# Mutating a minibinder against a bacterial virulence factor domain-containing protein

The binder covered a surface where strands and helices meet on its target, a bacterial virulence factor domain-containing protein. Aromatic and aliphatic side chains lay there among polar and charged ones. All structures and outcomes here were computed predictions, not laboratory measurements.

Target sequence: MTSRQGRSRNRRSRSELVVIYWRDIPAQVTARFGEEKMAVTLHRRFQAAIDRAAMVAGKKTYDEYISEWRRTSRPCQGNVEEEARRAAARLEQEYPSDRVRAIASNGGFEESASEEGTS

Starting binder, 66 residues: SLRELFERVRNNPENWKELADRFARELSKMPGQRRALAQLIIPRFAGDHEAFVKKQRETLEEIEAQ

Here is the predicted structure of the unmutated complex.
């Protein structure tokens, strides 16, 4: 177990953290480093919320449904398993069931506080 | 059929996304399969052929068990 013998590595060798969303609902976290990767699928409430949000939003065609998926990525440090689990745990804490259900009922969009509630 | 589309997806790792979309479209016509569909879309959008094929097989096994 010598993972602490890190040397200054090329920046091209850093880990990458990817989060996949449907609108504002996260679904999966993947961390990658070279050939290693660890994918963590979030709790089933997120997948159920995406299905519900698509129904609420009236996304009836397959193309409309899949066009709302998006991918984010950023560099990260650490091993892929630890980074993926950490990011997934953070998303689980940020999105309790009541919040996820509200996003789904709003067609997959988080309702921000009405900063412009003049209309 | 779903089995035929599964076989074609599995056998075409370099050009599978159109076949995967056909599989998902057929699955979306079946009631009670929306969650399986959502699980298939994730690896499809991530471009993860192996994960997609694994979920296809699990989905077919569940359908055939009914």
């Amino acid at each position: 177990m010598t993972s602490r013998q890190g040397r200054s590595r090329n920046r091209r060798s850093r880990s990458e953290l990817v989060v996949i969303y449907w609108r504002d609902i996260p679904a999966q976290v993947t961390a990658r480093f070279g050939e290693e990767k660890m994918a963590v699928t979030l709790h089933r409430r997120f997948q159920a919320a995406i299905d519900r949000a698509a129904m609420v939003a009236g996304k009836k065609t397959y193309d409309e449904y899949i066009s709302e998926w998006r991918r984010t990525s950023r560099p990260c440090q650490g091993n892929v398993e630890e980074e993926a689990r950490r990011a997934a745990a953070r998303l689980e804490q940020e999105y309790p069931s009541d919040r996820v259900r509200a996003i789904a009922s709003n067609g997959g969009f988080e309702e921000s506080a009405s900063e412009e509630g003049t209309s | 059929s779903l089995r035929e589309l599964f076989e074609r997806v599995r056998n075409n790792p370099e050009n599978w996304k159109e076949l995967a979309d056909r599989f998902a479209r057929e699955l979306s016509k079946m009631p009670g399969q929306r969650r399986a569909l959502a699980q298939l879309i994730i690896p499809r959008f991530a471009g993860d052929h192996e994960a997609f094929v694994k979920k296809q097989r699990e989905t077919l096994e569940e359908i055939e068990a009914q």

Each candidate was made by mutating the current lead, initially the starting binder, and was compared with it.

## Asp21Ile and Phe45Glu

Asp21, in binder helix 2, hydrogen-bonded to target Tyr62. Phe45, in helix 3, lay against target Ile20, Trp69, Arg70 and Arg71. Predicted affinity was lower with both mutated. No reliable pose emerged, perhaps because a charge had entered a largely nonpolar site.

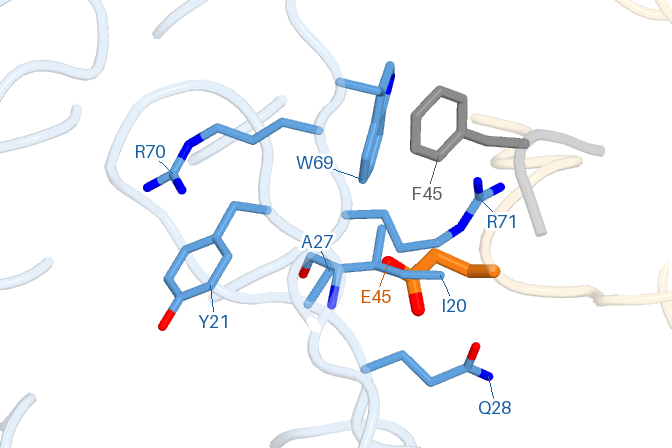
Phe45Glu overlaid on the earlier pose near target Ile20, Trp69 and Arg71, with the old side chain gray, the new one orange and target residues blue. In every panel, a dashed line is a polar contact in that particular model; the description keeps to bonds found in a majority of the models.

## Ala24Leu and Ala38Arg

Ala24 (helix 2) touched target Tyr62, while Ala38 (helix 3) grazed target Gln47 and Tyr65. The pair was predicted to be tolerated, and the current lead stayed. Leu24 kept the tyrosine contact, and Arg38 reached target Gln47, Asp51 and Trp69, but these added contacts brought no clear benefit.

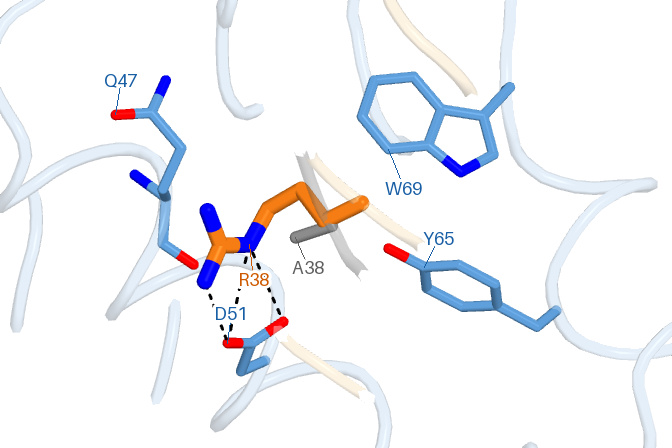
Ala38Arg with target Gln47, Asp51, Tyr65 and Trp69.

## Ala38Arg

The small Ala38, at the fringe of target Gln47 and Tyr65, was next mutated alone. Predicted affinity was essentially unchanged, and the mutation was not kept. Arg38 formed a salt bridge with target Asp51, possibly offset by binder Ile42 losing contact with target Ala27.

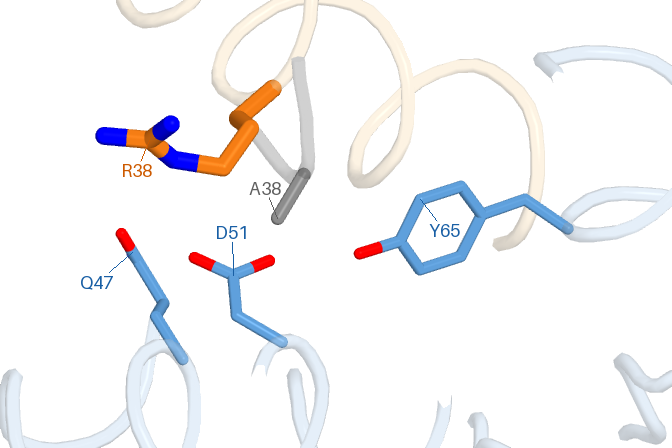
Ala38Arg beside target Gln47, Asp51 and Tyr65.

## Ala46Tyr and Asp48Ala

Ala46 (helix 3) brushed target Ile20 and Arg71, and the loop residue Asp48 just reached target Lys37. Replacing them gave a predicted loss. The binder's placement became uncertain; crowding by tyrosine or removal of a charge near the lysine could have been responsible.

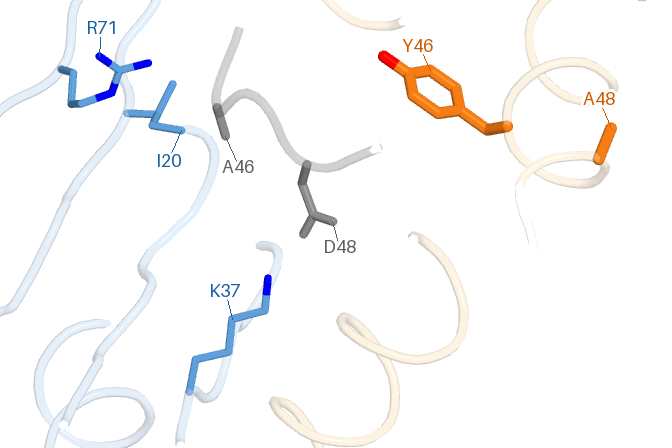
Ala46Tyr and Asp48Ala on the earlier pose, with target Ile20, Lys37 and Arg71.

## Ala24Met, Ile41Thr and Ile42Phe

Ala24 met target Tyr62. In helix 3, Ile41 rested on target Tyr62, Tyr65 and Trp69, and Ile42 on target Ala27, Gln28 and Trp69. This candidate was expected to be a weaker binder. It had no dependable pose, plausibly because the central hydrophobic fit was disturbed.

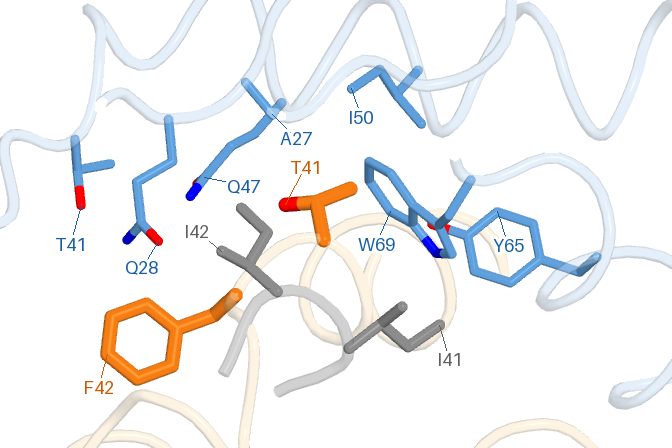
Ile41Thr and Ile42Phe among target Ala27, Gln28, Tyr65 and Trp69.

## Asp21Asn and Ile42Gln

Amides replaced Asp21, the partner of target Tyr62, and Ile42, which sat on the target's strands. The combination was predicted to be damaging. The complex was poorly defined, and polar glutamine may have been ill suited to lie against target Trp69.

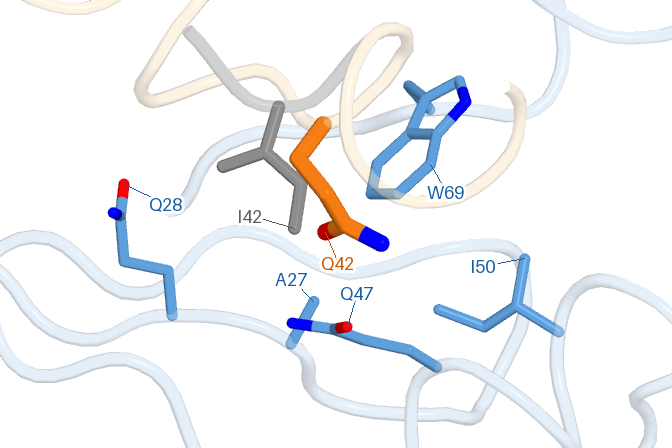
Ile42Gln superimposed on the earlier pose near target Ala27, Gln28 and Trp69.

## Asp21Glu and Arg34Glu

Asp21 bonded to target Tyr62, and Arg34 (helix 3) leaned on target Met55. With glutamate at both positions, predicted affinity was lower. No trustworthy pose was found, though repulsion between binder Glu34 and target Asp51 was one possible cause.

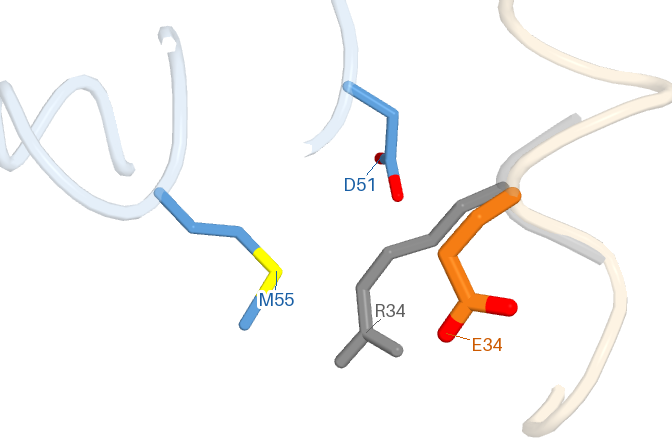
Arg34Glu on the earlier pose, beside target Asp51 and Met55.

## Glu58Arg

Glu58, in helix 4, had no lasting contact with the target. Reversing its charge was predicted to be tolerated, leaving the current lead in place. Arg58 also stayed clear of the interface, which probably explained the indifference.

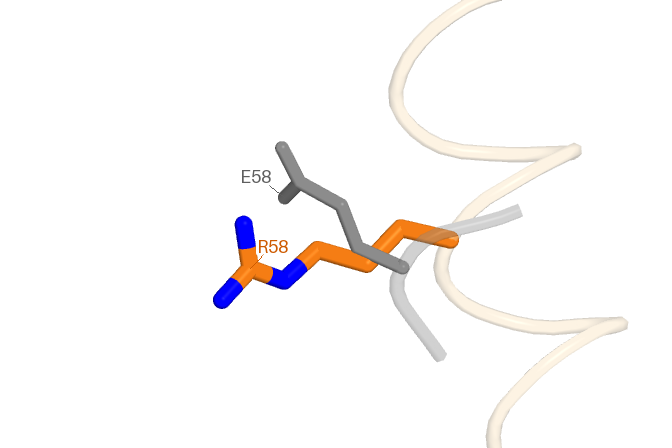
Glu58Arg, with no target residue near enough to draw.

## Asp21Val, Ala38His and Gln39Tyr

Asp21 contacted target Tyr62, while in helix 3 Gln39 lay against target Gln47 and Ala38 skimmed it. The result was a predicted loss. The binder could not be placed reliably, perhaps because neighboring rings crowded the interface or the aspartate's hydrogen bond was gone.

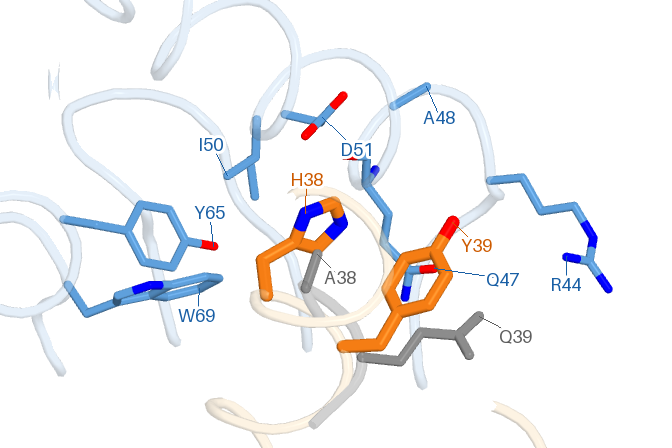
Ala38His and Gln39Tyr near target Gln47, Asp51, Tyr65 and Trp69.

## Arg35Phe and Arg44Lys

In binder helix 3, Arg35 had no consistent partner and Arg44 grazed target Ile66. Predicted affinity stayed about level, and neither mutation was retained. Phe35 settled against the target's own Arg44 and Lys44 brushed target Tyr62, contacts that were probably too peripheral to matter.

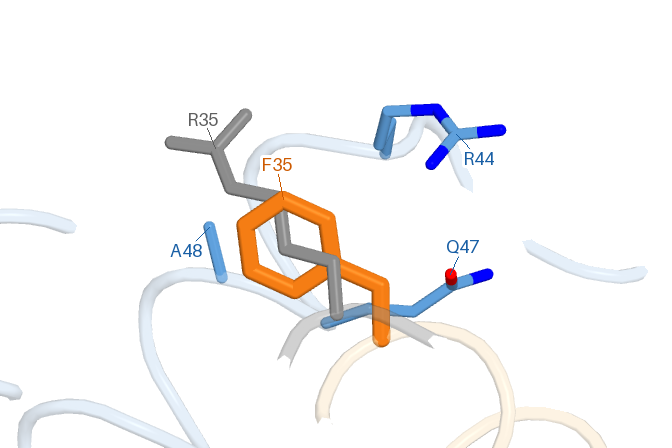
Arg35Phe with target Arg44, Gln47 and Ala48.

## Ala24Leu, Ala38Arg and Phe45Leu

Ala24 touched target Tyr62, Ala38 hardly reached the target, and Phe45 covered the strand patch around target Ile20 and Trp69. A large predicted gain made this candidate the current lead.

Leu24 lay on target Tyr62. Arg38 hydrogen-bonded to target Gln47, paired with Asp51 and rested on Trp69. Leu45 held the strand patch and kept a backbone hydrogen bond to target Arg71. Elsewhere, binder Asp48 met target Lys37, and binder Asp21 let go of target Tyr62. Because the other two mutations had been neutral together, Phe45Leu made the difference in this background, possibly because the smaller side chain let helix 3 seat better.

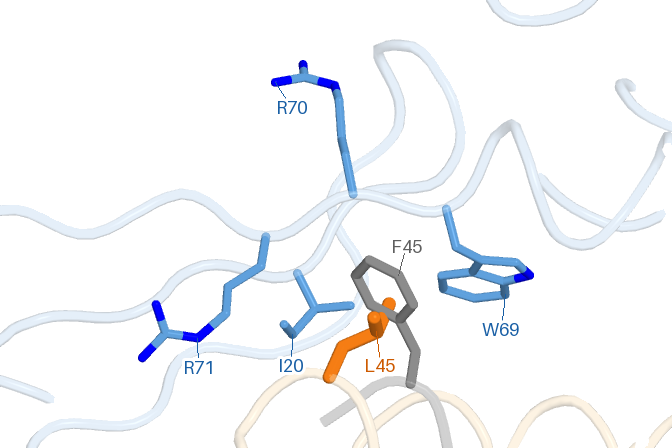
Phe45Leu against target Ile20, Trp69, Arg70 and Arg71.

## Ile41Leu, Ile42Tyr and Leu45Asn

All three original residues touched target Trp69, with Ile41 also on target Ile66 and the others on target Ile20. Predicted affinity was far lower. No convincing pose remained, suggesting that this nonpolar cluster could not absorb the combined changes in shape and polarity.

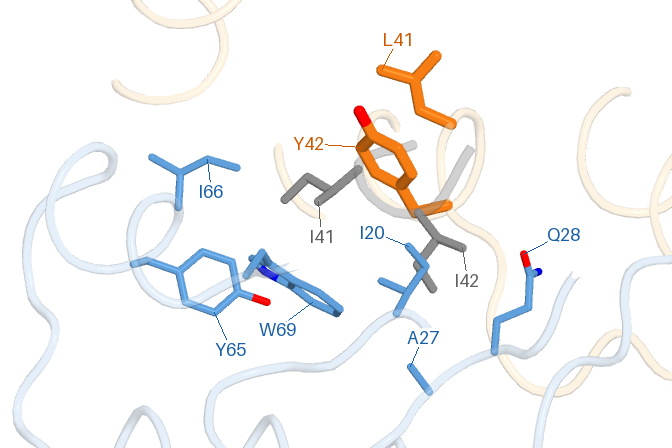
Ile41Leu and Ile42Tyr on the earlier pose, with target Ile20, Gln28, Ile66 and Trp69.

## Arg25Leu, Leu37Glu and Leu45Asn

Arg25 (helix 2) formed a salt bridge with target Asp63, Leu37 (helix 3) met target Tyr62 and Tyr65, and Leu45 covered the strand patch. The mutations were predicted to be severely damaging. The pose was unresolved, plausibly because both charge pairing and hydrophobic packing had been removed.

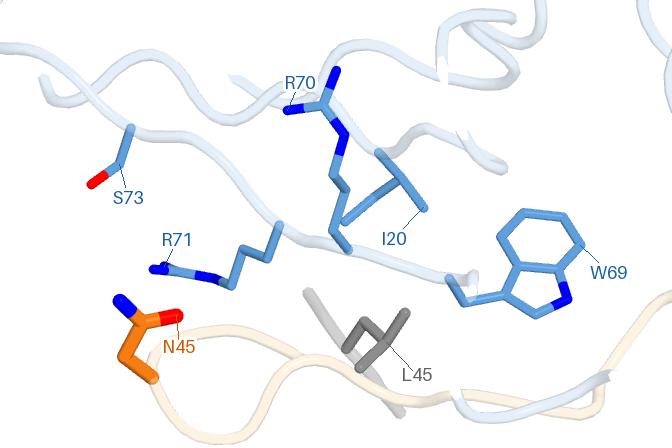
Leu45Asn overlaid on the earlier pose near target Ile20, Trp69 and Arg71.

## Arg38Ala

This reversion removed the arginine that engaged target Gln47, Asp51 and Trp69. A weaker binder was expected. Ala38 kept only the tryptophan contact, implying that arginine's polar interactions helped in the current lead, although adding it to the starting binder had made little difference.

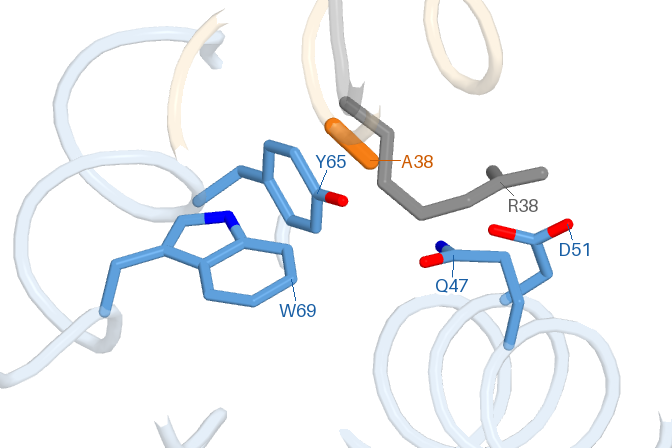
Arg38Ala with target Gln47, Asp51, Tyr65 and Trp69.

## Lys17Pro and Leu40Gly

Neither Lys17 (helix 2) nor Leu40 (helix 3) touched the target consistently. The pair was predicted to be advantageous and was carried forward. The new residues made no steady target contact either, so contacts did not explain the result.

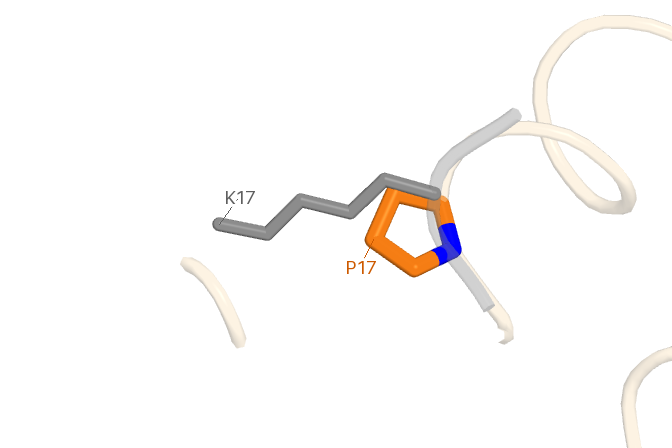
Lys17Pro, with no target residue within drawing range.

## Leu24Met, Pro43Tyr and Gln56Met

Leu24 rested on target Tyr62, whereas Pro43 (helix 3) and Gln56 (helix 4) lacked regular target partners. The predicted loss was large. Met24 still met target Tyr62, Tyr43 grazed target Gln28, and Met56 stayed off the interface. A salt bridge from binder Glu50 to target Lys37 disappeared, which may have contributed.

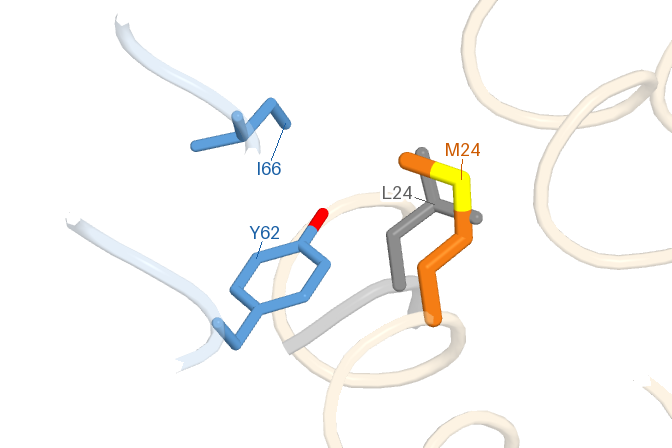
Leu24Met beside target Tyr62 and Ile66.

## Ile42Phe and Asp48Val

Ile42 nestled against target Ile20, Gln28 and Trp69, and Asp48 now formed a salt bridge with target Lys37. This candidate was expected to be a much weaker binder. It lacked a reliable pose; an oversized ring, the missing charge or both could have been the cause.

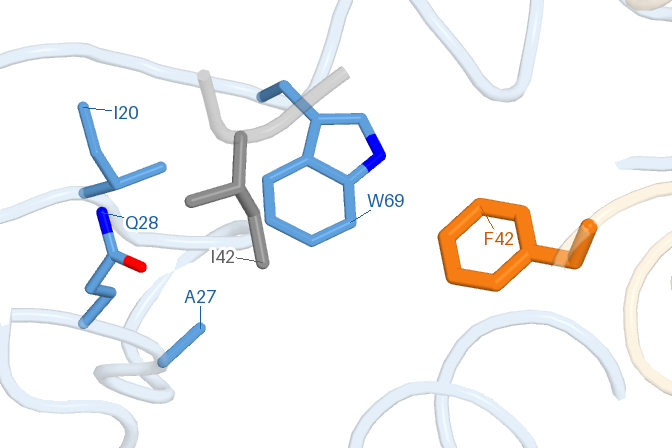
Ile42Phe on the earlier pose, among target Ile20, Ala27, Gln28 and Trp69.

## Leu37Phe

Leu37 lay against target Tyr62 and Tyr65. With phenylalanine there, predicted affinity was far lower. The binder no longer had a well-defined position, suggesting that the rigid, larger ring did not fit despite being hydrophobic.

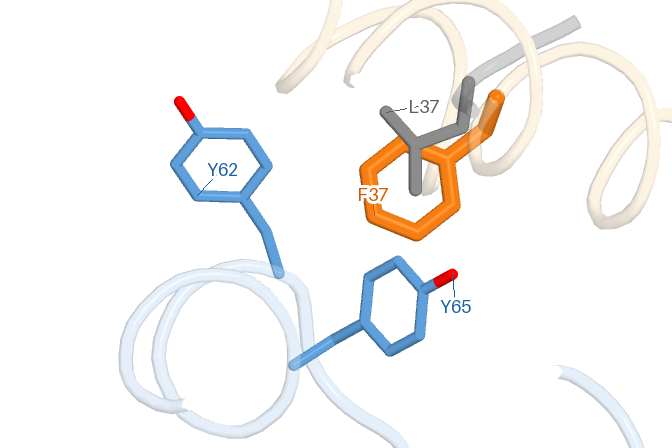
Leu37Phe next to target Tyr62 and Tyr65.

## Pro43Asp

Pro43 sat within helix 3 without a stable target contact. Predicted affinity was higher with aspartate, and the mutation was kept. Asp43 only brushed target Gln28, but binder Gln39 gained a hydrogen bond to that residue, while binder Arg34 and Leu37 lost their contacts with target tyrosines. Replacing proline may have let the helix adjust, although tyrosine here had been part of a losing combination.

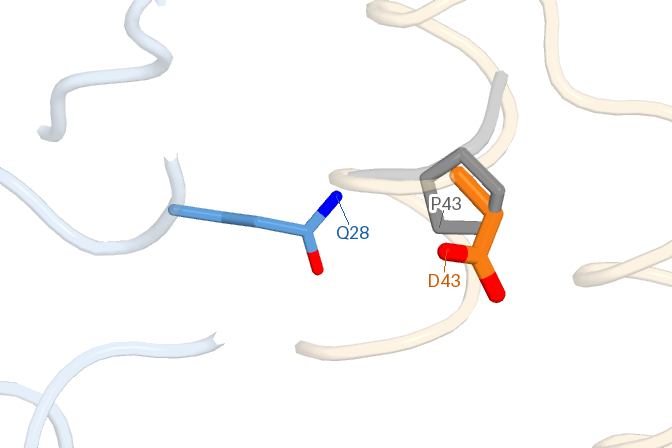
Pro43Asp near target Gln28.

## The resulting design

The best design carried Lys17Pro, Ala24Leu, Ala38Arg, Leu40Gly, Pro43Asp and Phe45Leu. Its interface was modelled with confidence, and its predicted affinity was far higher than the starting binder's.

Final sequence: SLRELFERVRNNPENWPELADRFLRELSKMPGQRRALRQGIIDRLAGDHEAFVKKQRETLEEIEAQ

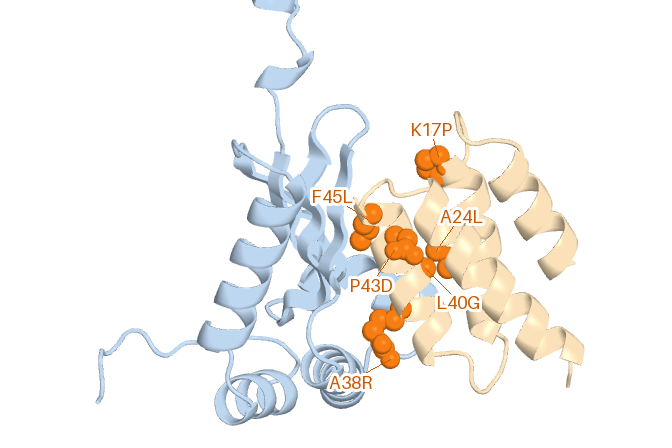
The whole final complex, with the target pale blue, the binder pale orange and side chains that differ from the start as orange spheres.

## What this target wants from a binder

The predictions favored an aliphatic core on binder helix 3. Ile41, Ile42 and Leu45 gathered around target Trp69, with the first also on target Tyr65 and Ile66 and the others on target Ile20. Leucine was preferred to phenylalanine at position 45 when Leu24 and Arg38 were present. Backbone hydrogen bonds tied binder positions 45 and 46 to target Arg71 and Arg32, respectively.

Around this core, the favored design matched the target's charges: binder Arg38 with target Asp51, binder Arg25 with target Asp63, and binder Asp48 and Glu50 with target Lys37. Of these, only Arg38 was tested alone. Binder Leu24, Arg25 and Ser28 covered target Tyr62. The predictions also favored Asp43, and Pro17 together with Gly40, despite little direct contact.

The clearest thing to avoid was phenylalanine at binder position 37. The predictions also disfavored candidates with aromatic or polar residues at 42, polar ones at 45, or no acid at 48, although those mutations always came with others and their individual costs remained unknown.